# Designing a minibinder for a bacterial molybdenum cofactor guanylyltransferase

Target, a probable molybdenum cofactor guanylyltransferase: MRARRAAILAGGLSRRMGLPKAGIRLLGRPMIAYPLAAAAAAGLEALVVAKKDTLLPDVGAEVLREAEDAVHPLAGIVTALEHTGEPLVILACDVPLVPPGLVAELAERTAPLVVPADPRPQPLVARWDAALLDRLRPALKTGAPLVRLVAELGAEAIAGEELRRFGDPGEIFFNVNDEAGLARAAKLLVPQAGTSSTRAL

Starting binder, 80 residues: MSWKEELERLAEELENNDFPGASDKEFLRIFRRFILLLLQQPIEDVPRKFYKVLDKHLDRFEEAVAKEDEEDDDDRRRRR

Modelled complex:
Amino acid sequence: MRARRAAILAGGLSRRMGLPKAGIRLLGRPMIAYPLAAAAAAGLEALVVAKKDTLLPDVGAEVLREAEDAVHPLAGIVTALEHTGEPLVILACDVPLVPPGLVAELAERTAPLVVPADPRPQPLVARWDAALLDRLRPALKTGAPLVRLVAELGAEAIAGEELRRFGDPGEIFFNVNDEAGLARAAKLLVPQAGTSSTRAL
Amino acid sequence: MSWKEELERLAEELENNDFPGASDKEFLRIFRRFILLLLQQPIEDVPRKFYKVLDKHLDRFEEAVAKEDEEDDDDRRRRR
């Protein structure tokens, strides 16, 4: 079944970025606007999953609040899957460079769990199916690292040249956690005299 | 003072502090202020020259941040 929706996990908008919280902007837009735009460009409806009290910018999408303030990102994934009962493309909010082409590819895959890797798996830019819920709920209780969990679940990988056709994995999965990350992301997003990959802003 | 005038001032300070032997601490302080102010602005409102300033100094900034992080990690490993 093709995924029709993306769920953006907003948990990364916390104090853990080392920058002023809520309202941190990249080229004038809230960080979360970038994965929202990628989902829209891939033809997916988006929803946002946030912790109970996370302050959010205006996202223009349905917002789900987690029932408990768990720190593990699996809680947000379970919340979204329970709400929709569908396969979802999961996107972390702090990966502003994920291209729509990869989001669309994840949506078109049919395996229950599809995870890009080069070589490290990226479970927060991935396809997760609601069919996994009976296995995910117990895993949430143990708090196992997502990388270990996706291996135990037998994730289908997008790797090697199959992944690199969407761009450089180091850029695609770049996390923005501080001022250096913001500056690097901005450099990668702003067109420079034909010297780098350009993305729509 | 407008944000464009402040970016001009910070860009000039960056140029004045980007030479061999310049203080990393002062450079980091100036560049962080430049980044935060610049990146609050919509891309269409910002003169391109400021993104060129960002690009020019980014490698040194990243190198200086990495040195700062290594020092912090060493301090943590020496704690009781």

The site combines a target helix, around E179 to K187, with a loop around R25 to G28 and a stretch around V190. The helix presents small alanines among charged side chains, and the binder meets the site with its second and third helices and the loop between them. Every structure and binding outcome here comes from computation rather than experiment.

Each variant is compared with the parent sequence, the best design up to that point. All swaps are in the binder.

## 1. I43L

Is I43L predicted to make a stronger binder, a weaker one, or no change?

No real change. In the binder's connecting loop, I43 rests against target V190 and L201, while leucine keeps only V190. The L201 contact therefore seems dispensable. The parent sequence stays.

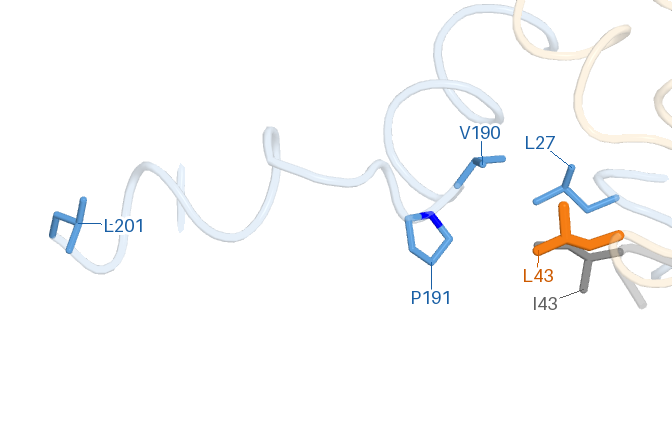
I43L beside target L27, V190, P191 and L201, with the old side chain gray, the new one orange and target residues blue. Dashes in these pictures mark polar contacts in a single prediction; only those that persist from model to model count as bonds in the text.

## 2. I35S+Y51N+L54F

Would you expect I35S+Y51N+L54F to push affinity up or down?

Far down, by prediction. In the parent sequence, I35 on binder helix 2 and L54 on helix 3 cover target A183, while Y51 lies against target L27 and V190. The variant has no reliably modelled placement. Serine and asparagine remove nonpolar surface and phenylalanine may crowd the interface, but their effects cannot be separated. The swaps are dropped.

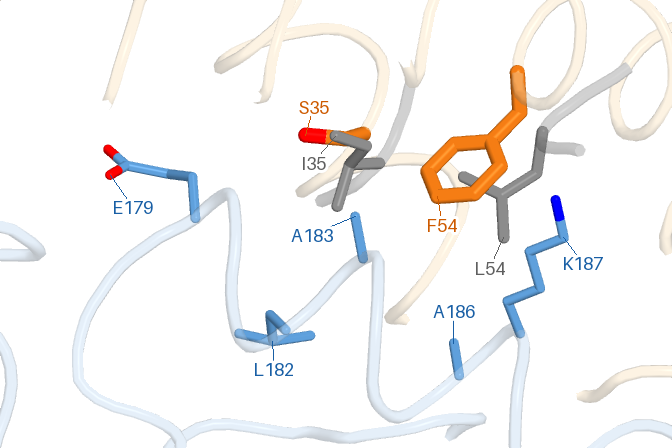
L54F and I35S near target E179, L182, A183, A186 and K187.

## 3. L36F

How would you rate the effect of L36F on binding?

Beneficial, the prediction says. Oddly, L36 on helix 2 touches target E179, whereas F36 has no persistent target contact. Elsewhere, binder R32 gains a salt bridge to E179, and binder L54 shifts from target A183 to A186 and K187. The ring may help indirectly, by adjusting how the helices sit. L36F joins the parent sequence.

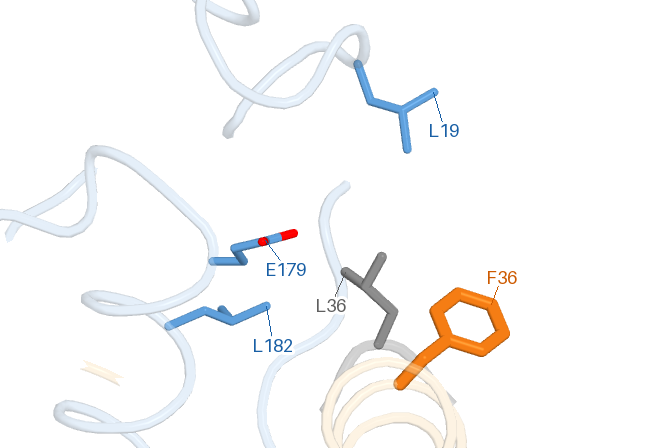
L36F with target L19, E179 and L182.

## 4. P42L+R48N

Where does P42L+R48N belong: stronger binder, weaker binder, or unchanged?

A much weaker binder is predicted, with no dependable pose. Binder P42, in the loop, only grazes target L27 and G28, and R48 on helix 3 only brushes target Q192 to G194. Such light contacts hardly explain the loss. Proline may hold the loop in shape, though this pair cannot establish that. Neither swap is kept.

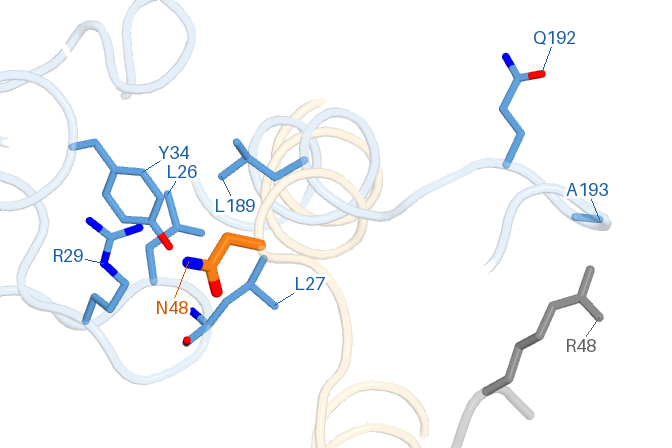
R48N, overlaid on the parent's pose, near target L26, L27, L189, Q192 and A193.

## 5. I35W+L39H

In your opinion, does I35W+L39H raise or lower affinity?

It lowers predicted affinity sharply. Binder I35 sits against target A183. L39, also on helix 2, nestles among target L26, L27, L182 and A186, with its backbone hydrogen-bonded to that of L27 and G28. The variant finds no convincing fit. Tryptophan may be too bulky and histidine too polar for these spots. The parent sequence stands.

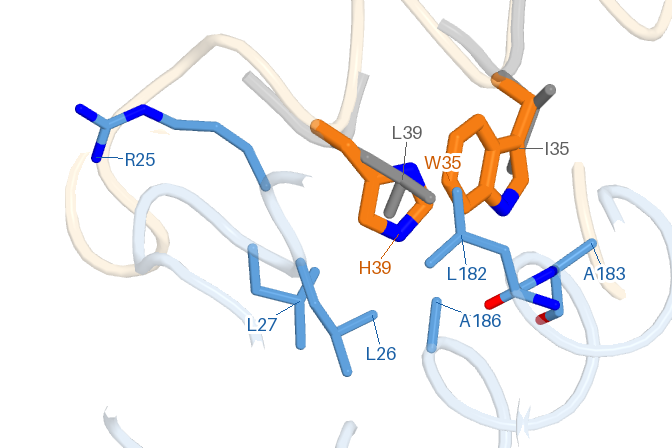
L39H and I35W, overlaid on the parent's pose, near target L26, L27, L182, A183 and A186.

## 6. R32K+L54K

Is R32K+L54K likely to be beneficial, harmful or neutral?

Very harmful, most likely. K32 still touches target E179 but lacks arginine's salt bridge. K54 gives up leucine's hold on target A186 and K187, perhaps because its charge suits neither.

Binder Y51 also leaves target L27 and V190, and binder D55 loses its salt bridge to K187. New contacts from binder F36 and Q40 apparently do not compensate. Either swap could be responsible, and both are discarded.

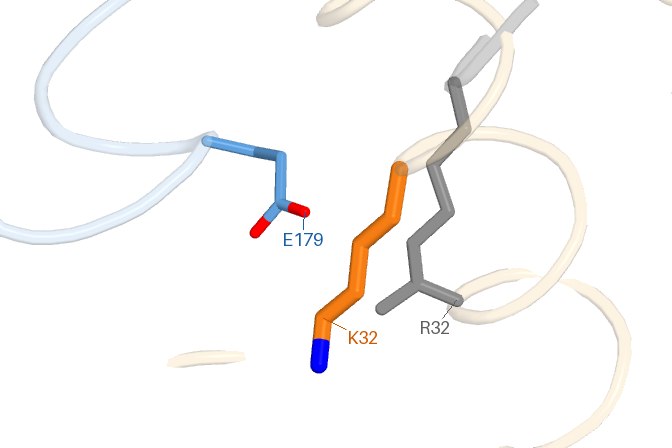
R32K beside target E179.

## 7. L54D

Should L54D be classed as a stronger binder, a weaker one, or no different?

Far weaker in the prediction, with no trustworthy pose. Binder L54 lies against target A186 and K187. Aspartate might seem a good partner for that lysine, but it is short and costly to bury. Together with the variant carrying K54, this suggests that the position needs nonpolar packing more than either charge. Leucine stays.

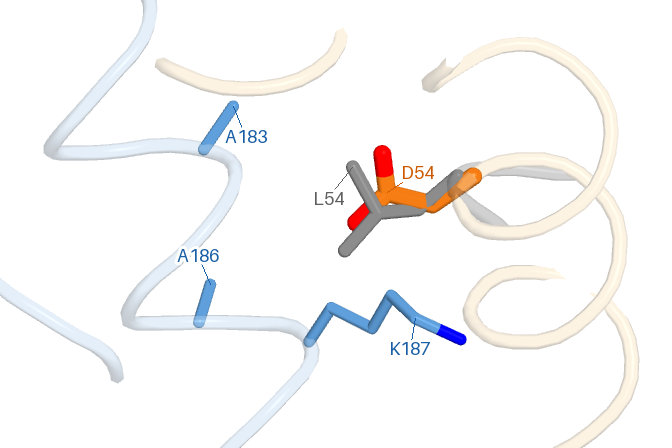
L54D, overlaid on the parent's pose, with target A183, A186 and K187.

## 8. R32M+L39E+V65P

Which way does R32M+L39E+V65P move affinity?

Steeply down, according to the model, which cannot place the binder with confidence. Methionine cannot reproduce R32's salt bridge to target E179. Glutamate brings charge to the greasy pocket that L39 fills. Proline replaces V65, which touches target A180, and may distort binder helix 3. Any of these could account for the loss, and none is retained.

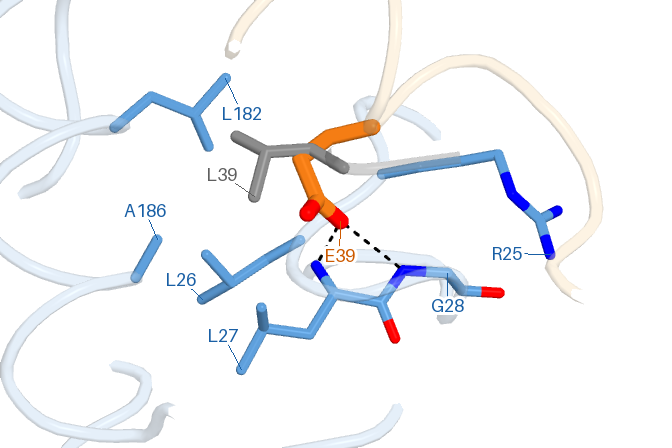
L39E among target R25, L26, L27, G28, L182 and A186.

## 9. F61K

What rating would you give F61K as a change to binding?

Severely harmful, by prediction. F61 on binder helix 3 spreads over target E179, A180 and A183, and with lysine no clear pose emerges. Alanines leave room for a broad ring to lie close to a helix. A possible attraction to E179 seems a poor substitute for that cover, so phenylalanine remains.

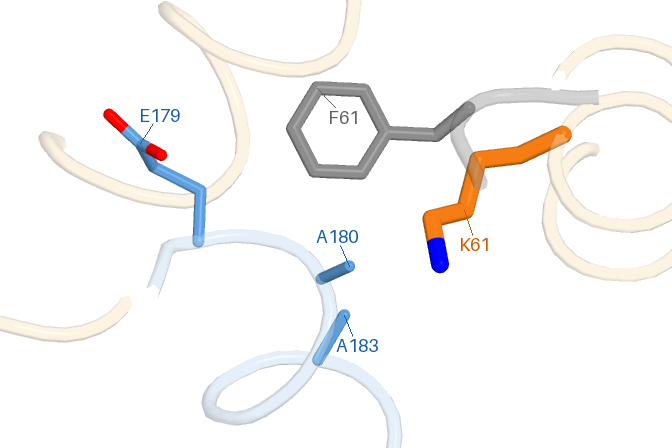
F61K facing target E179, A180 and A183.

## 10. R48K

Does R48K give a stronger binder, a weaker binder, or much the same?

A weaker one is predicted. Binder R48 skims target Q192, A193 and G194, whereas lysine makes no lasting contact, and binder L54 loses touch with target K187. The charge is unchanged, so arginine's reach or flat end group may matter, though these faint contacts explain little. R48 is kept.

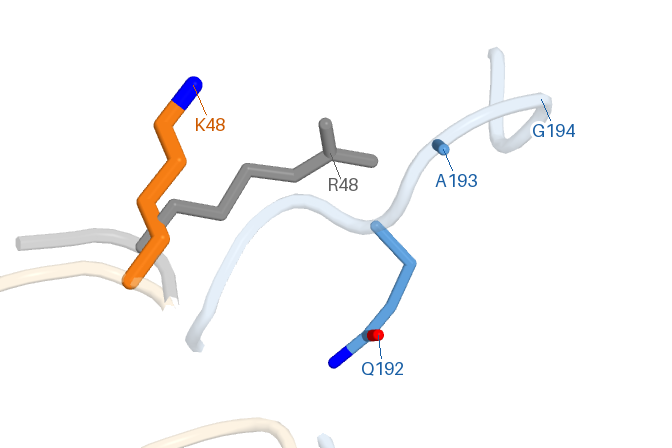
R48K near target Q192, A193 and G194.

## 11. D18K+D55F

What is your view of D18K+D55F: affinity up or down?

Up, as computed. Binder loop position 18 has no regular target contact with either residue. On helix 3, D55 trades its salt bridge to target K187 for a phenylalanine lying across A186, K187 and V190. Lysine's long hydrocarbon stem can serve as a packing surface, making F55 the likelier contributor, although it is not tested alone.

Binder I35, F36 and Q40 gain contacts with target E179, M17 and the R25 backbone, respectively. Binder L39 loses its packing against L27, and L54 leaves A186 and K187. Both swaps enter the parent sequence.

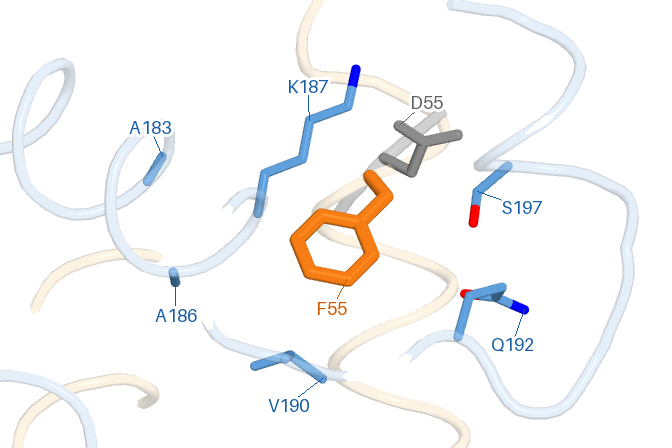
D55F with target A183, A186, K187, V190 and Q192.

## 12. I35L+D69K+D75R

Would you rate I35L+D69K+D75R as helpful, harmful or neutral?

Helpful, most likely. L35 covers target E179 and A183 just as isoleucine does. Farther along binder helix 3, K69 forms a salt bridge to target D178 where aspartate has no steady partner, while position 75 stays out of contact.

Binder L39 and I43 pick up target L27, F61 picks up E179, and R32 no longer sits near the like-charged target R16, though F55 lets go of A186. The new salt bridge is a plausible cause, but the credit is shared. All three swaps carry forward.

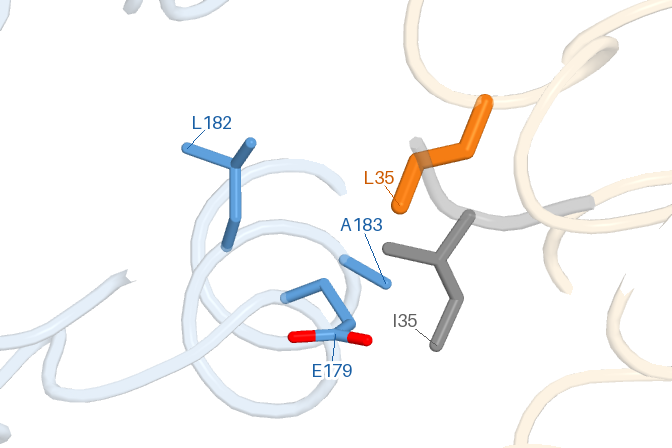
I35L against target E179, L182 and A183.

## 13. I43Q+K67R+R77G

Stronger, weaker or unchanged: which fits I43Q+K67R+R77G?

Essentially unchanged in the prediction. Glutamine in the binder loop keeps isoleucine's contact with target V190 but loses L27. Positions 67 and 77 on helix 3 have no consistent target contact before or after, which may explain their apparent tolerance. The parent sequence is retained.

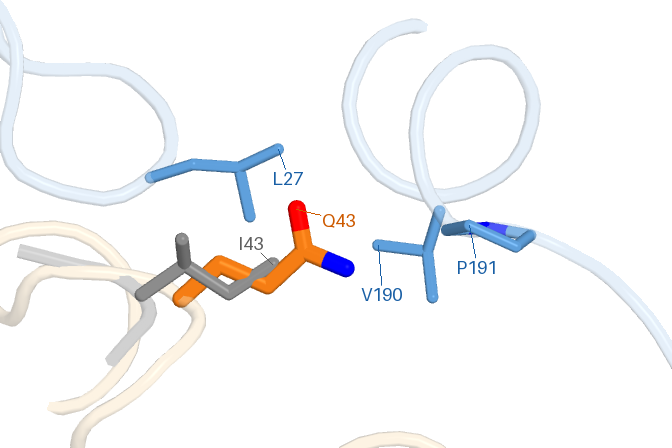
I43Q near target L27, V190 and P191.

## 14. E8Q+E15D+G21R

Do you think E8Q+E15D+G21R shifts affinity up or down?

Neither direction, the model suggests. Binder positions 8 and 15 lie on helix 1 and position 21 in the following loop, and none engages the target with either residue. The added positive charge appears to matter little there. These swaps are set aside.

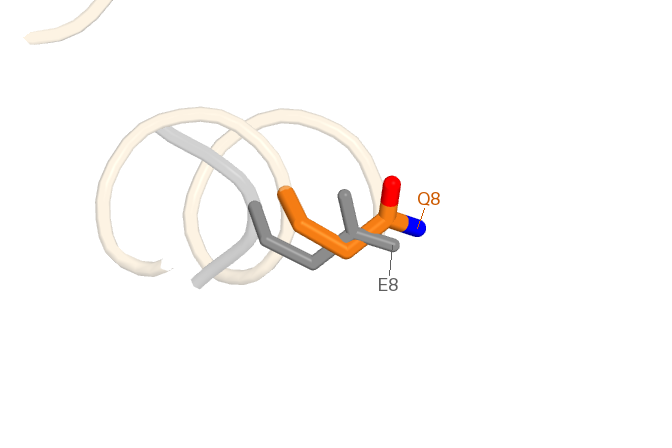
E8Q, with no target residue close enough to be drawn.

## 15. I43Q

How does I43Q rate on its own?

Neutral, most likely. Again Q43 touches target V190 and gives up L27, so the other swaps in variant 13 are probably not masking a large effect. With leucine also tolerated, this loop position seems undemanding. Isoleucine stays.

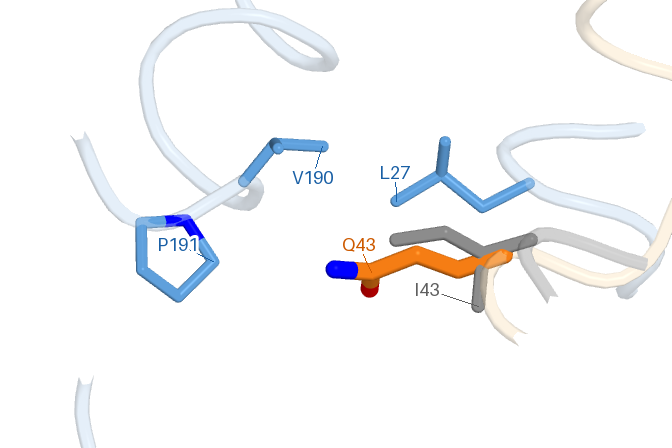
I43Q alongside target L27, V190 and P191.

## 16. E6R+Q40A

Which bin suits E6R+Q40A: stronger binder, weaker binder, or no change?

No appreciable change is predicted. Position 6 on binder helix 1 remains out of contact. Q40 on helix 2 hydrogen-bonds to the backbone of target G23 and leans on R25, while alanine merely grazes R25 and G28. Binder L39 loses packing against L27, but binder E68 is no longer close to the like-charged target E179. These effects may offset one another, or each may be small. The parent sequence stays.

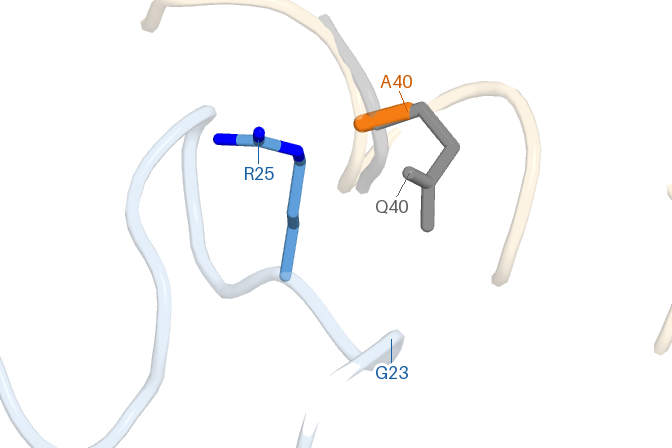
Q40A beside target G23 and R25.

## 17. L39H

Would you say L39H alone sends affinity up or down?

Down, in the prediction. Binder H39 still touches target L26 and L182 and hydrogen-bonds to the backbone at L27 and G28, but it loses leucine's packing against L27 and A186. A flat, polar ring probably fills this pocket less well.

Binder Q40 also leaves target R25 and the K69 salt bridge to target D178 disappears, while binder L54 and V65 gain contacts with A186 and E179. The swap is not adopted.

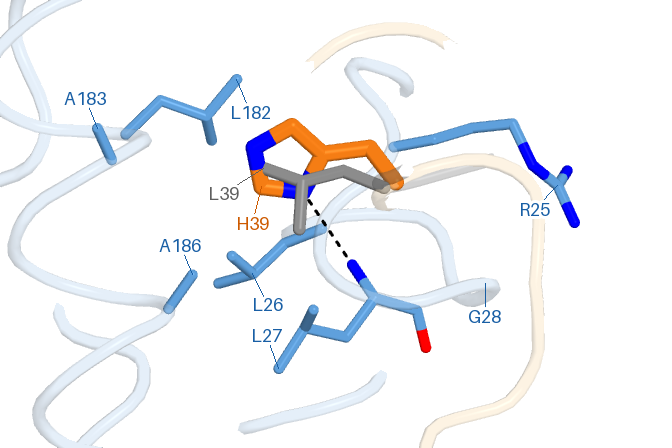
L39H surrounded by target L26, L27, G28, L182 and A186.

## The resulting design

The best design overall is variant 12, which carries D18K+I35L+L36F+D55F+D69K+D75R. It is predicted to bind far better than the start, with a confidently modelled interface.

Final sequence: MSWKEELERLAEELENNKFPGASDKEFLRIFRRFLFLLLQQPIEDVPRKFYKVLFKHLDRFEEAVAKEKEEDDDRRRRRR

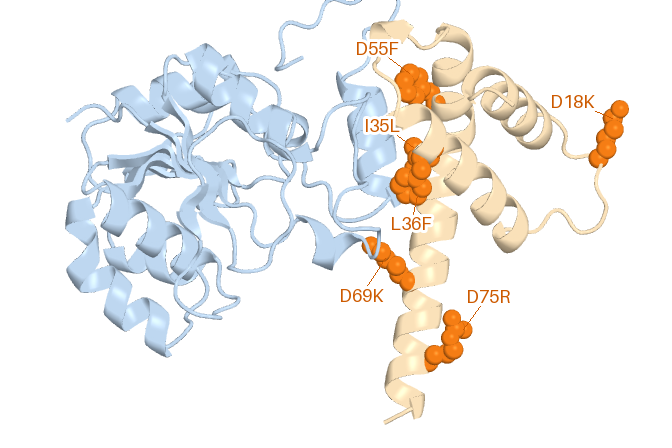
The final complex, with the target pale blue, the binder pale orange and side chains that differ from the start as orange spheres.

## What this target wants

The predictions favor a nonpolar center. Binder L39 fills the pocket of target L26, L27, L182 and A186, while the backbone at binder positions 39 and 41 pairs with the target loop. Binder L35, L58 and F61 cover the target helix around A183, and the aromatic Y51 and F55 extend that cover to V190. Phenylalanine is preferred over leucine at 36, where it touches target L182 in the final model.

Around this center, the favored design matches charges: binder R32 with target E179, K69 with D178, and D59 and E62 with R184. Target K187 appears well served by packing from F55, although F55 and K69 each arrive with other swaps.

The predictions argue against charge at binder positions 54 and 61, histidine at 39, and lysine in place of R48, even though 54 and 48 make no firm target contact in the final model. Position 43, and apparently 40 and the tested sites on helix 1, leave more freedom.